# Designing a nanobody against a DUF4357 protein

The target is a DUF4357 domain-containing protein from Pseudomonadota, and its sequence here may cover just one domain.

Target sequence: MKKQSILHCDIKGLKARGYLVPNGFLVLKGSEAVHAERPSVKKWPWPRNMRQKLLEDGALIDKDVRLEFTEDVEFSSPSAAAAVIHGGHTNGLTAWKDWKGKTLKDMGSV

The site combines a strand and turn at Leu20 to Gly24, a mostly helical stretch from Trp44 to Lys53, and a segment from Glu74 to Ala80 that runs from strand through loop into helix. The binder is a nanobody, with binding loops CDR1, CDR2 and CDR3.

Starting binder: QVQLQESGGGLVQPGGSLRLSCAASGRIDNIADASWFRQAPGKEREFVAVALRIGGLTFYADSVQGRFTVSRDDAKNTVYLQMNSLKPEDTAVYYCAITIFSLVLGEKEYWGQGTQVTVSA

This is the structural model for those sequences.
């Protein structure tokens, strides 16, 4: 039985962890997300809406300088997960990397 | 590859309604999220609505909240936008955008060619 590798997303010194699942991407409890939203939310506002939803549900909590996942959260795709973590529209194929720094794009998930 | 076909646009009076459809065909495992955007002449393309697969969540631009409803029929790979209480400022070309994700097909974003909606007295 083959398990998907744990992937990492590092931004501004914050760390997030997750892995591919059959129809999405699972972000692991304890993963961090940037506090501030990126300018891209002007054009692509749903990452802001999703972050607000997760905060309302308690799946994210506000730690002043960062947000933190209180539980594992499944997203529809690697880019959806990355967008929530980065605070705006993000290419998950380049944002998620294995322990060697190899991106999902490098692994042929494109 | 995936093709998107929008339909349902047209000319309508203020206060009227239209229902847009976006049918996806081709190699589709899952529609991860499905969005509507619009672009009026001389303006930047703007977000209208999104329907996410996970949780059945929908989000809307402030300008259409309460008037537009996005929905999806995953069995038919089709996304809808019900537009009620239409105003002249809703006049635009409406584009469907779909993100597809699976372990087999990877992650790809597709855009339709657009359908014109015109709201005028």
């Amino acid at each position: 039985m083959k398990k998907q590798s744990i992937l990492h997303c590092d931004i501004k010194g914050l760390k997030a962890r997750g892995y591919l699942v059959p129809n999405g991407f699972l972000v692991l409890k304890g993963s961090e997300a940037v506090h501030a939203e990126r300018p891209s939310v002007k054009k692509w506002p749903w990452p802001r809406n999703m972050r607000q939803k997760l905060l309302e549900d308690g799946a994210l909590i506000d730690k002043d300088v960062r947000l933190e996942f209180t539980e594992d959260v499944e997203f529809s795709s690697p880019s959806a997960a990355a967008a929530v973590i980065h605070g705006g529209h993000t290419n998950g194929l380049t944002a998620w990397k294995d322990w060697k720094g190899k991106t999902l794009k490098d692994m042929g998930s494109v | 590859q995936v093709q998107l076909q929008e339909s349902g646009g047209g000319l309508v009076q203020p206060g009227g309604s239209l229902r847009l459809s976006c049918a996806a065909s081709g190699r589709i495992d899952n529609i991860a999220d499905a969005s509507w955007f619009r672009q009026a002449p001389g303006k930047e393309r703007e977000f209208v609505a999104v329907a996410l697969r996970i949780g059945g969540l929908t989000f809307y631009a402030d300008s259409v909240q309460g008037r537009f409803t996005v929905s999806r029929d995953d069995a038919k790979n089709t996304v809808y936008l019900q537009m009620n209480s239409l105003k002249p400022e809703d006049t635009a070309v409406y584009y469907c955008a779909i993100t597809i994700f699976s372990l087999v097909l990877g992650e790809k974003e597709y855009w339709g060619q657009g359908t014109q909606v015109t709201v005028s007295a």

None of these binders has been made or assayed, so all structures and outcomes are computed. Residues are numbered sequentially along each chain, without an antibody numbering scheme. Every substitution is in the binder, and each variant is built on and compared with the baseline, the best design up to that point.

## CDR2 and the base of CDR3

Problem: What happens with valine in place of Ile54 and tryptophan in place of Phe59, both in CDR2?

Solution: The modelled interface improves, and this variant becomes the baseline. Val54 keeps isoleucine's packing against target Glu74, Phe75 and Ser76 and adds a backbone hydrogen bond to Ser76. Trp59 retains target Asn49 and Met50 while its larger ring also reaches Trp46 and Lys53. Either substitution could account for the gain.

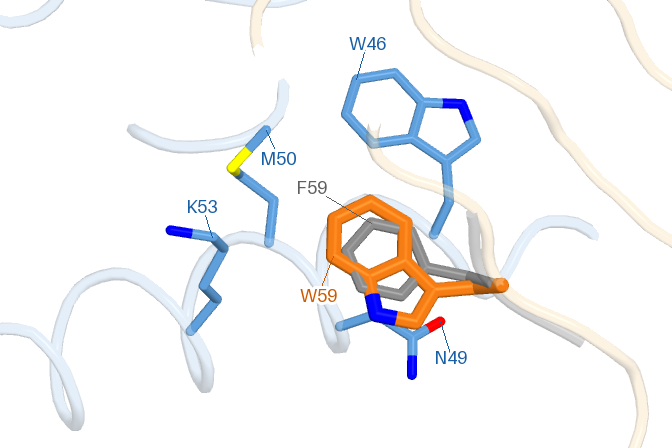
Tryptophan in place of Phe59 near target Trp46, Asn49, Met50 and Lys53, with the old side chain gray, the new one orange and target residues blue. Each close-up shows one of several predicted models, with close polar atoms joined by dashes; the text follows the consensus of the predictions, so the two can differ.

Problem: How does the binder fare with phenylalanine in place of Leu52 in CDR2 and alanine in place of Glu107 in CDR3?

Solution: It scores far below the baseline, with no reliable binding position. Leu52 normally rests on target Trp46, while Glu107 hydrogen-bonds to target Ser77 and to the side chain and backbone of Ser79. Alanine's methyl group cannot make those bonds, a plausible cause, though the substitutions are not separated.

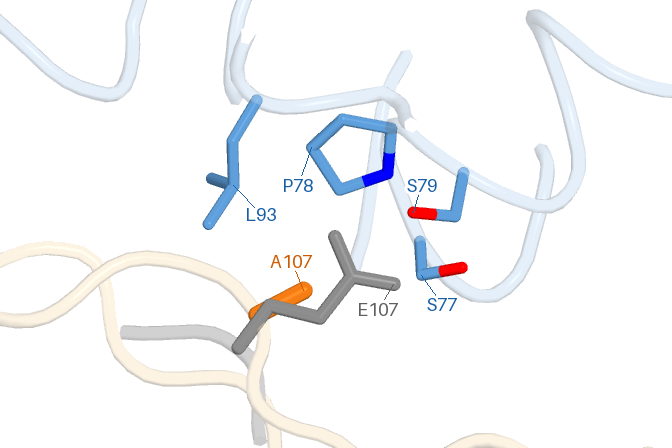
Alanine in place of Glu107, beside target Ser77, Pro78 and Ser79.

Problem: What follows from phenylalanine in place of Glu107 and leucine in place of Glu109, both in CDR3?

Solution: Predicted binding is greatly reduced, and the model cannot place the binder with confidence. Glu109 only grazes target Trp44 in the baseline, so Glu107 is the likelier loss. A carboxylate suits the serine hydroxyls and backbone amides at the start of a helix, whereas a phenyl ring offers them no comparable partner.

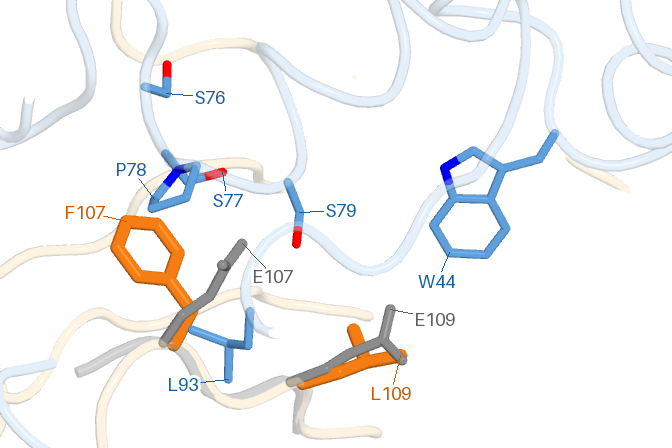
Phenylalanine in place of Glu107 and leucine in place of Glu109, overlaid on the baseline pose near target Trp44, Ser77 and Ser79.

## Around the target's Trp46 and Ser76

Problem: What is the effect of asparagine in place of Asp33 in CDR1 and leucine in place of Val54?

Solution: The modelled interface deteriorates sharply. Leu54 still lies against target Glu74 to Ser76 but lacks the backbone hydrogen bond, and Asn33 loses aspartate's faint contact with target Trp46 and Ser76. The binder's Leu52 also leaves Trp46, although Leu103 gains target Val110. The longer leucine may shift CDR2, or the lost charge may matter.

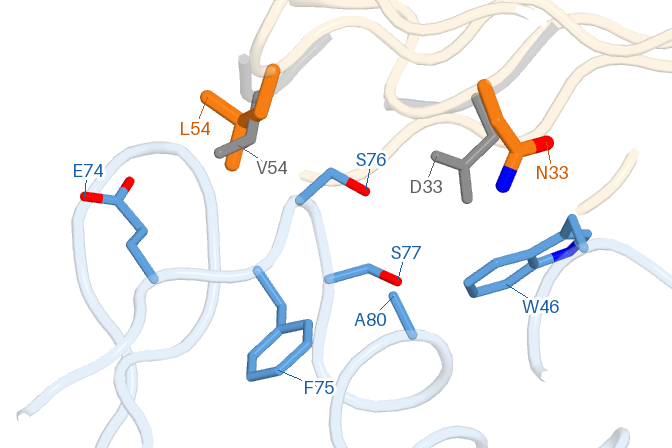
Leucine in place of Val54 and asparagine in place of Asp33, with target Trp46, Glu74, Phe75 and Ser76.

Problem: Within CDR2, what do valine in place of Leu52 and glutamine in place of Arg53 do?

Solution: Predicted binding is essentially unchanged, and the baseline stays. The shorter Val52 merely brushes target Trp46 and Ser76. Gln53 gives up arginine's packing and hydrogen bond at target Asn23, keeping only light contact there and at Ser76. These interactions appear dispensable in this setting.

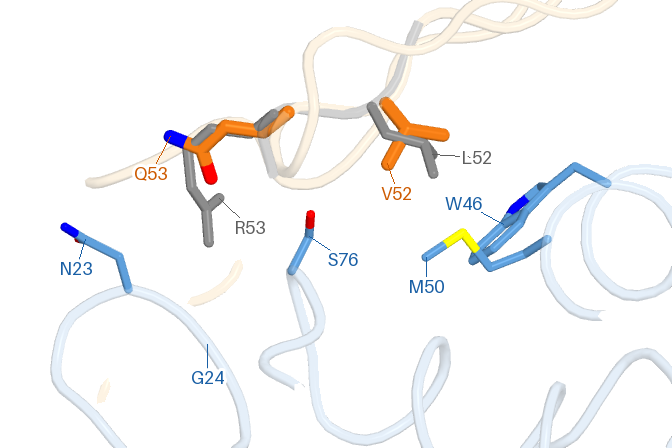
Glutamine in place of Arg53 and valine in place of Leu52, near target Asn23, Trp46 and Ser76.

Problem: What results from glutamine in place of Trp59 and tryptophan in place of Phe101 in CDR3?

Solution: The variant is much less likely to bind, by the model, and has no dependable pose. In the baseline, Trp59 covers the target helix, while Phe101 sits among target Leu20, Asn23, Gly24, Ser77, Pro78 and Val110. Glutamine removes a broad ring from the first surface, and tryptophan may be too bulky for the second.

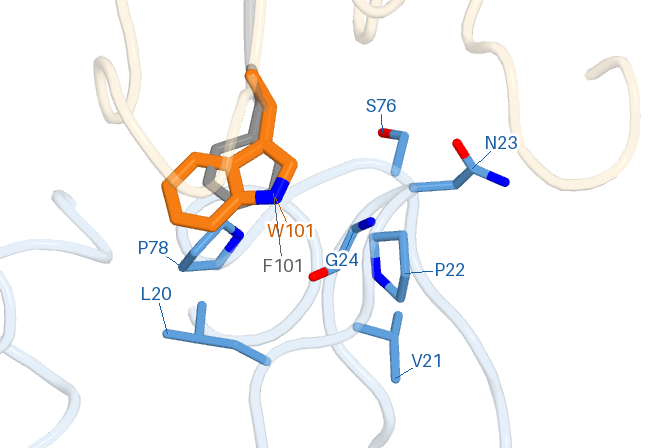
Tryptophan in place of Phe101, among target Leu20, Asn23, Gly24 and Pro78.

Problem: What happens with phenylalanine in place of Leu52, now paired with histidine in place of Lys108 in CDR3?

Solution: The variant scores above the baseline and replaces it. Phe52 keeps leucine's contact with target Trp46 and adds Met50, both good partners for an aromatic ring. The binder's Leu57 meanwhile releases Met50, and Trp59 releases Trp46. Position 108 has no lasting contact before or after, so Phe52 is the likelier contributor. Its success here also points to Ala107 as the trouble in the earlier pairing.

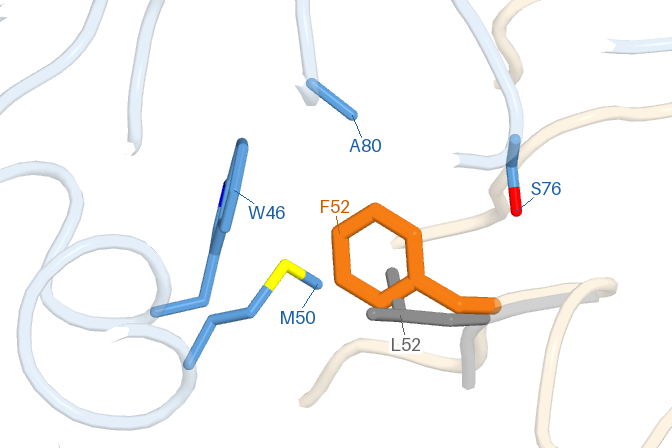
Phenylalanine in place of Leu52, with target Trp46 and Met50.

## The helical face and the rim

Problem: How does the design respond to threonine in place of Val50 in CDR2 and glycine in place of Ser102 in CDR3?

Solution: It is predicted to bind far more weakly. Valine packs against target Trp46, but the similarly sized, more polar threonine scarcely reaches it. Gly102 skims target Pro22, where serine has no regular contact, and may loosen CDR3. New contacts elsewhere, including the binder's Trp111 against target Trp44, do not compensate.

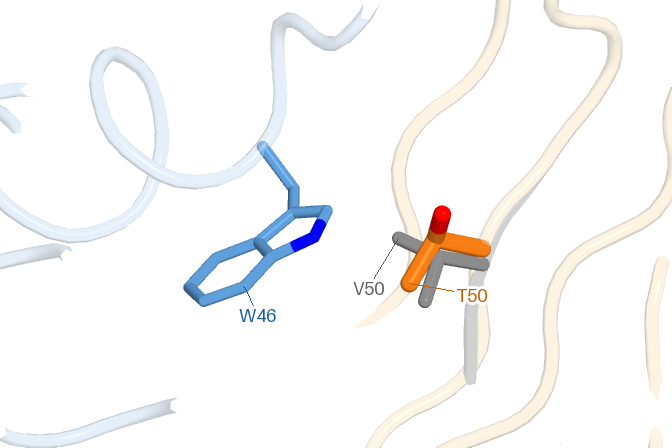
Threonine in place of Val50, next to target Trp46.

Problem: What comes of glycine in place of both Phe52 and Leu57 in CDR2?

Solution: Predicted binding is heavily reduced. Position 52 loses target Trp46 and Met50, and position 57 loses target Lys53. The binder's Val54 also loses Glu74, Phe75 and its bond to Ser76, suggesting that the glycines unsettle the loop as well as removing hydrophobic surface. New hydrogen bonds from CDR1 do not rescue it.

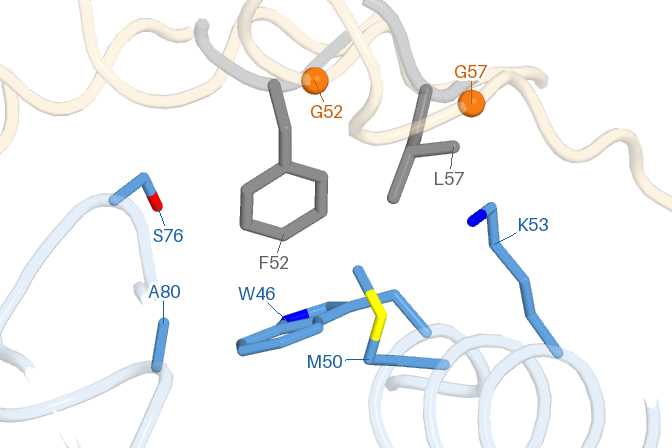
Glycine in place of Phe52 and Leu57, with target Trp46, Met50 and Lys53.

Problem: At the tip of CDR3, what do phenylalanine in place of Val104 and isoleucine in place of Leu105 do?

Solution: The variant scores below the baseline. Phe104 loses valine's glancing contact with the target's terminal Ser109 and Val110, while Ile105 grazes both, much as leucine grazes Ser109. Such small contact changes do not explain the drop.

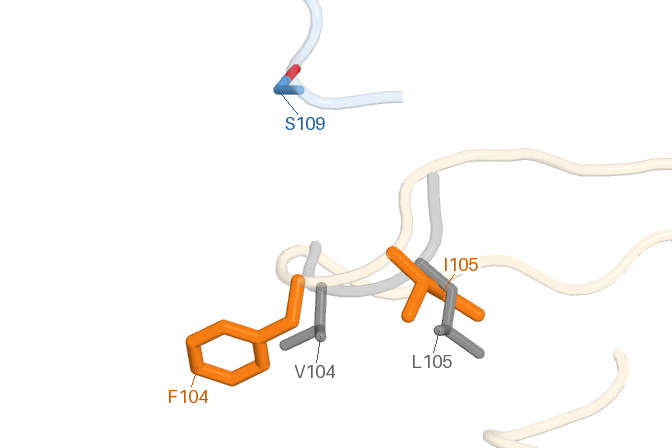
Isoleucine in place of Leu105 and phenylalanine in place of Val104, near target Ser109.

Problem: What is the result of serine in place of Asn30 in CDR1 and phenylalanine in place of Leu57?

Solution: The variant scores about level with the baseline, which is retained. Ser30 sits more firmly against target Asn23 than asparagine does. Phe57 lies against target Lys53 just as leucine does, so the extra ring finds no new partner.

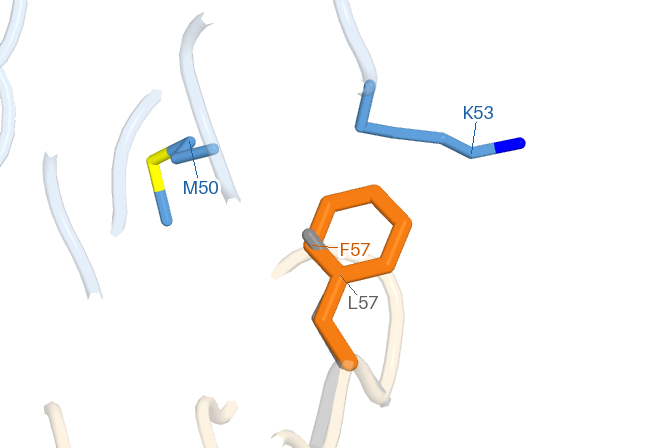
Phenylalanine in place of Leu57, with target Met50 and Lys53.

## The target's Asn23 turn and neighboring serines

Problem: How does a variant fare with serine in place of Ala32 in CDR1 and threonine in place of Leu105?

Solution: The modelled interface deteriorates. Ala32 packs against target Ser76 and bonds to it through its own backbone, whereas Ser32 keeps the packing and bonds to the target's backbone. Thr105 loses a slight contact with target Ser109. The added hydroxyl at 32 may fit poorly, but the contacts give no clear cause.

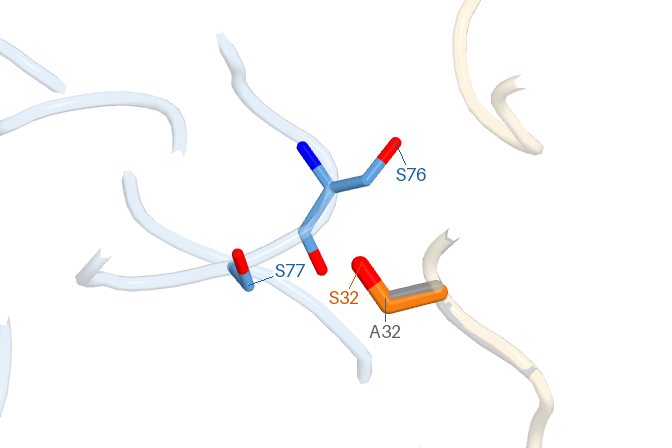
Serine in place of Ala32, beside target Ser76 and Ser77.

Problem: What follows from glutamate in place of Arg53 and alanine in place of Ser102?

Solution: The variant is far less likely to bind, by the model, which settles on no trustworthy arrangement. In this baseline, Arg53 bonds to the backbone of target Asn23 and forms a salt bridge with target Glu74, while Ser102 has no stable contact. Since neutral glutamine is tolerated earlier, repulsion from Glu74 is a reasonable inference. However, both variants that replace Ser102 fare badly, so it may help shape CDR3.

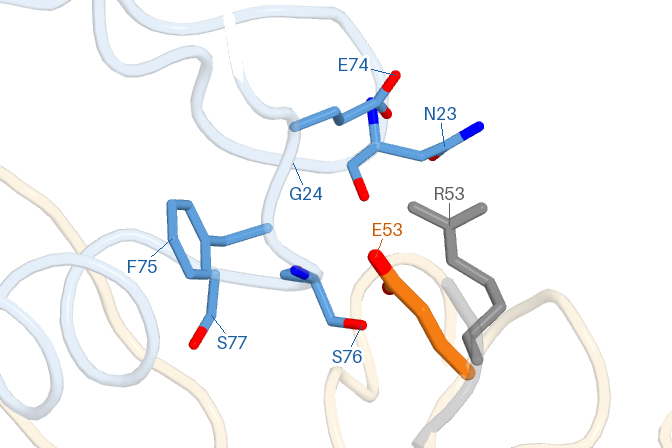
Glutamate in place of Arg53, overlaid on the baseline pose near target Asn23 and Glu74.

Problem: What happens with tyrosine in place of Ala32 and glycine in place of Val104?

Solution: Predicted binding is severely reduced, leaving the binder's position uncertain. Ala32 lies close against target Ser76, where there is probably no room for a tyrosine ring. Val104 only skims the end of the target chain, though glycine could make CDR3 too flexible.

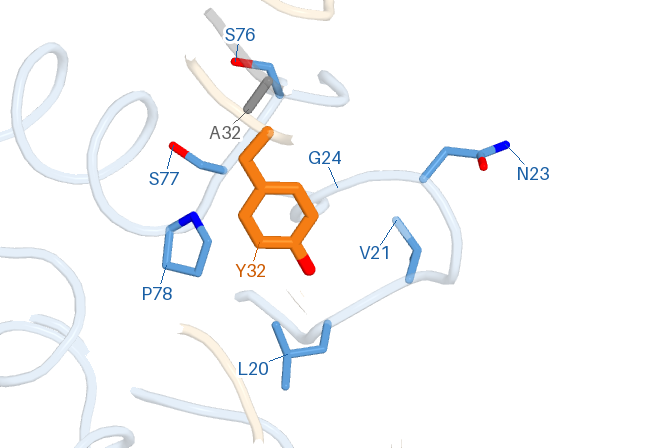
Tyrosine in place of Ala32, with target Asn23, Gly24 and Ser76.

Problem: What is the effect of glutamine in place of Phe101 and methionine in place of Val104?

Solution: This variant scores far below the baseline. Phenylalanine's firm packing against target Leu20, Asn23, Gly24 and Pro78 gives way to faint, scattered contacts, and Met104 loses touch with the target. A flexible polar chain probably fills this largely nonpolar hollow poorly.

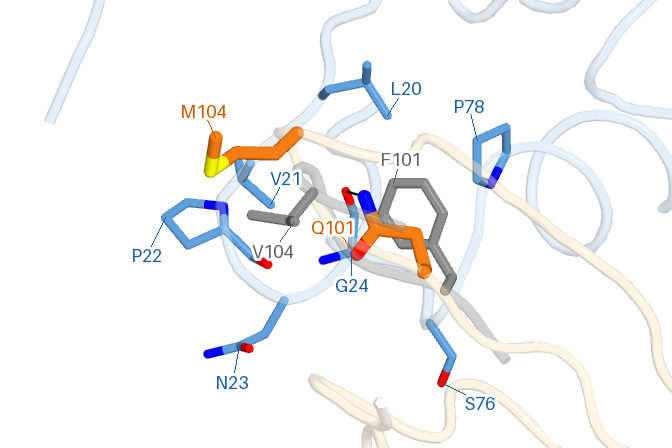
Glutamine in place of Phe101 and methionine in place of Val104, with target Leu20, Asn23, Gly24 and Pro78.

Problem: What results from histidine in place of Asn30 together with threonine in place of Leu105?

Solution: Predicted binding is improved, making this the new baseline. His30 packs against target Asn23, which asparagine only grazes, and Thr105 again leaves target Ser109. Arg53 loses its contacts with Asn23, and Glu107 its bond to target Ser77. Because Thr105 also occurs in a lower-scoring variant, the histidine ring is the likelier help, although the contacts alone do not explain the gain.

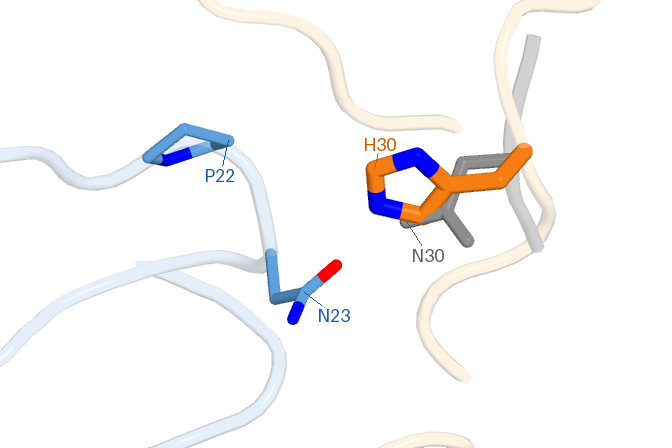
Histidine in place of Asn30, beside target Pro22 and Asn23.

Problem: How does the binder fare with isoleucine in place of Phe52 and leucine in place of Phe101?

Solution: It is predicted to bind much more weakly. Ile52 keeps target Trp46 but loses Met50. Leu101 keeps target Gly24 but loses Leu20, Asn23 and Pro78, and the binder's Leu103 also leaves Leu20. New hydrogen bonds to target Asn23 and Ser76 do not make up for this. As smaller residues are tolerated at 52 earlier, the ring at 101 is probably the greater loss.

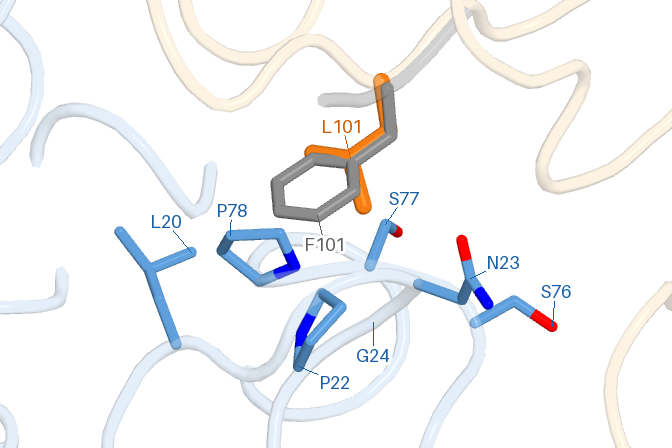
Leucine in place of Phe101, among target Leu20, Asn23, Gly24 and Pro78.

Problem: What comes of threonine in place of Asp33 and tyrosine in place of Glu107?

Solution: The modelled interface deteriorates greatly, and no convincing pose emerges. Asp33 has only slight contact with target Ser77 in the baseline, while Glu107 bonds to both the backbone and side chain of target Ser79. Tyrosine's bulky, uncharged ring seems a poor stand-in for the carboxylate, though losing Asp33 may contribute.

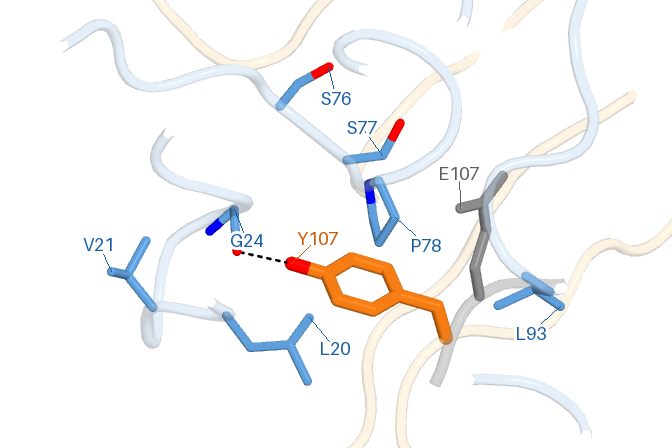
Tyrosine in place of Glu107, near target Ser77, Pro78 and Leu93.

## What the target asks of a binder

The best design carries His30, Phe52, Val54, Trp59, Thr105 and His108. It scores far above the starting binder, and its predicted interface is confident.

Final binder: QVQLQESGGGLVQPGGSLRLSCAASGRIDHIADASWFRQAPGKEREFVAVAFRVGGLTWYADSVQGRFTVSRDDAKNTVYLQMNSLKPEDTAVYYCAITIFSLVTGEHEYWGQGTQVTVSA

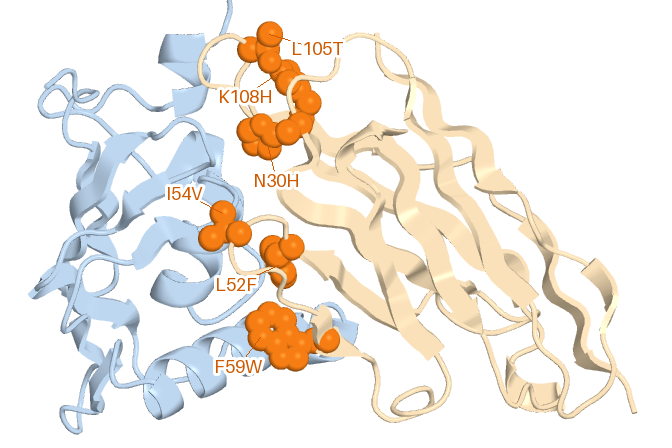
The final complex, with the target pale blue, the binder pale orange and side chains that differ from the start as orange spheres.

The predictions favor hydrophobic coverage of the target's helical face. The binder's Val50 and Phe52 meet Trp46, Phe52 and Trp59 meet Met50, and Trp59 and Leu57 meet Lys53, with framework Phe37 and Phe47 against target Trp44 and Pro45. In CDR3, they favor phenylalanine at 101 between target Leu20 and Pro78, leucine at 103 beside it, and glutamate at 107 bonding to target Ser79. Compact Ala32 and Val54 suit the space around target Ser76, and His30 suits target Asn23.

Because the substitutions come in pairs, individual effects remain inferences. Still, the predictions argue against replacing Phe101 or Glu107, adding bulk at 32, putting a negative charge at 53, or introducing glycines or polar residues into CDR2's hydrophobic patch. Every variant that alters Asp33, Ser102 or Val104 also scores lower, so the predictions favor keeping these residues despite their sparse contacts.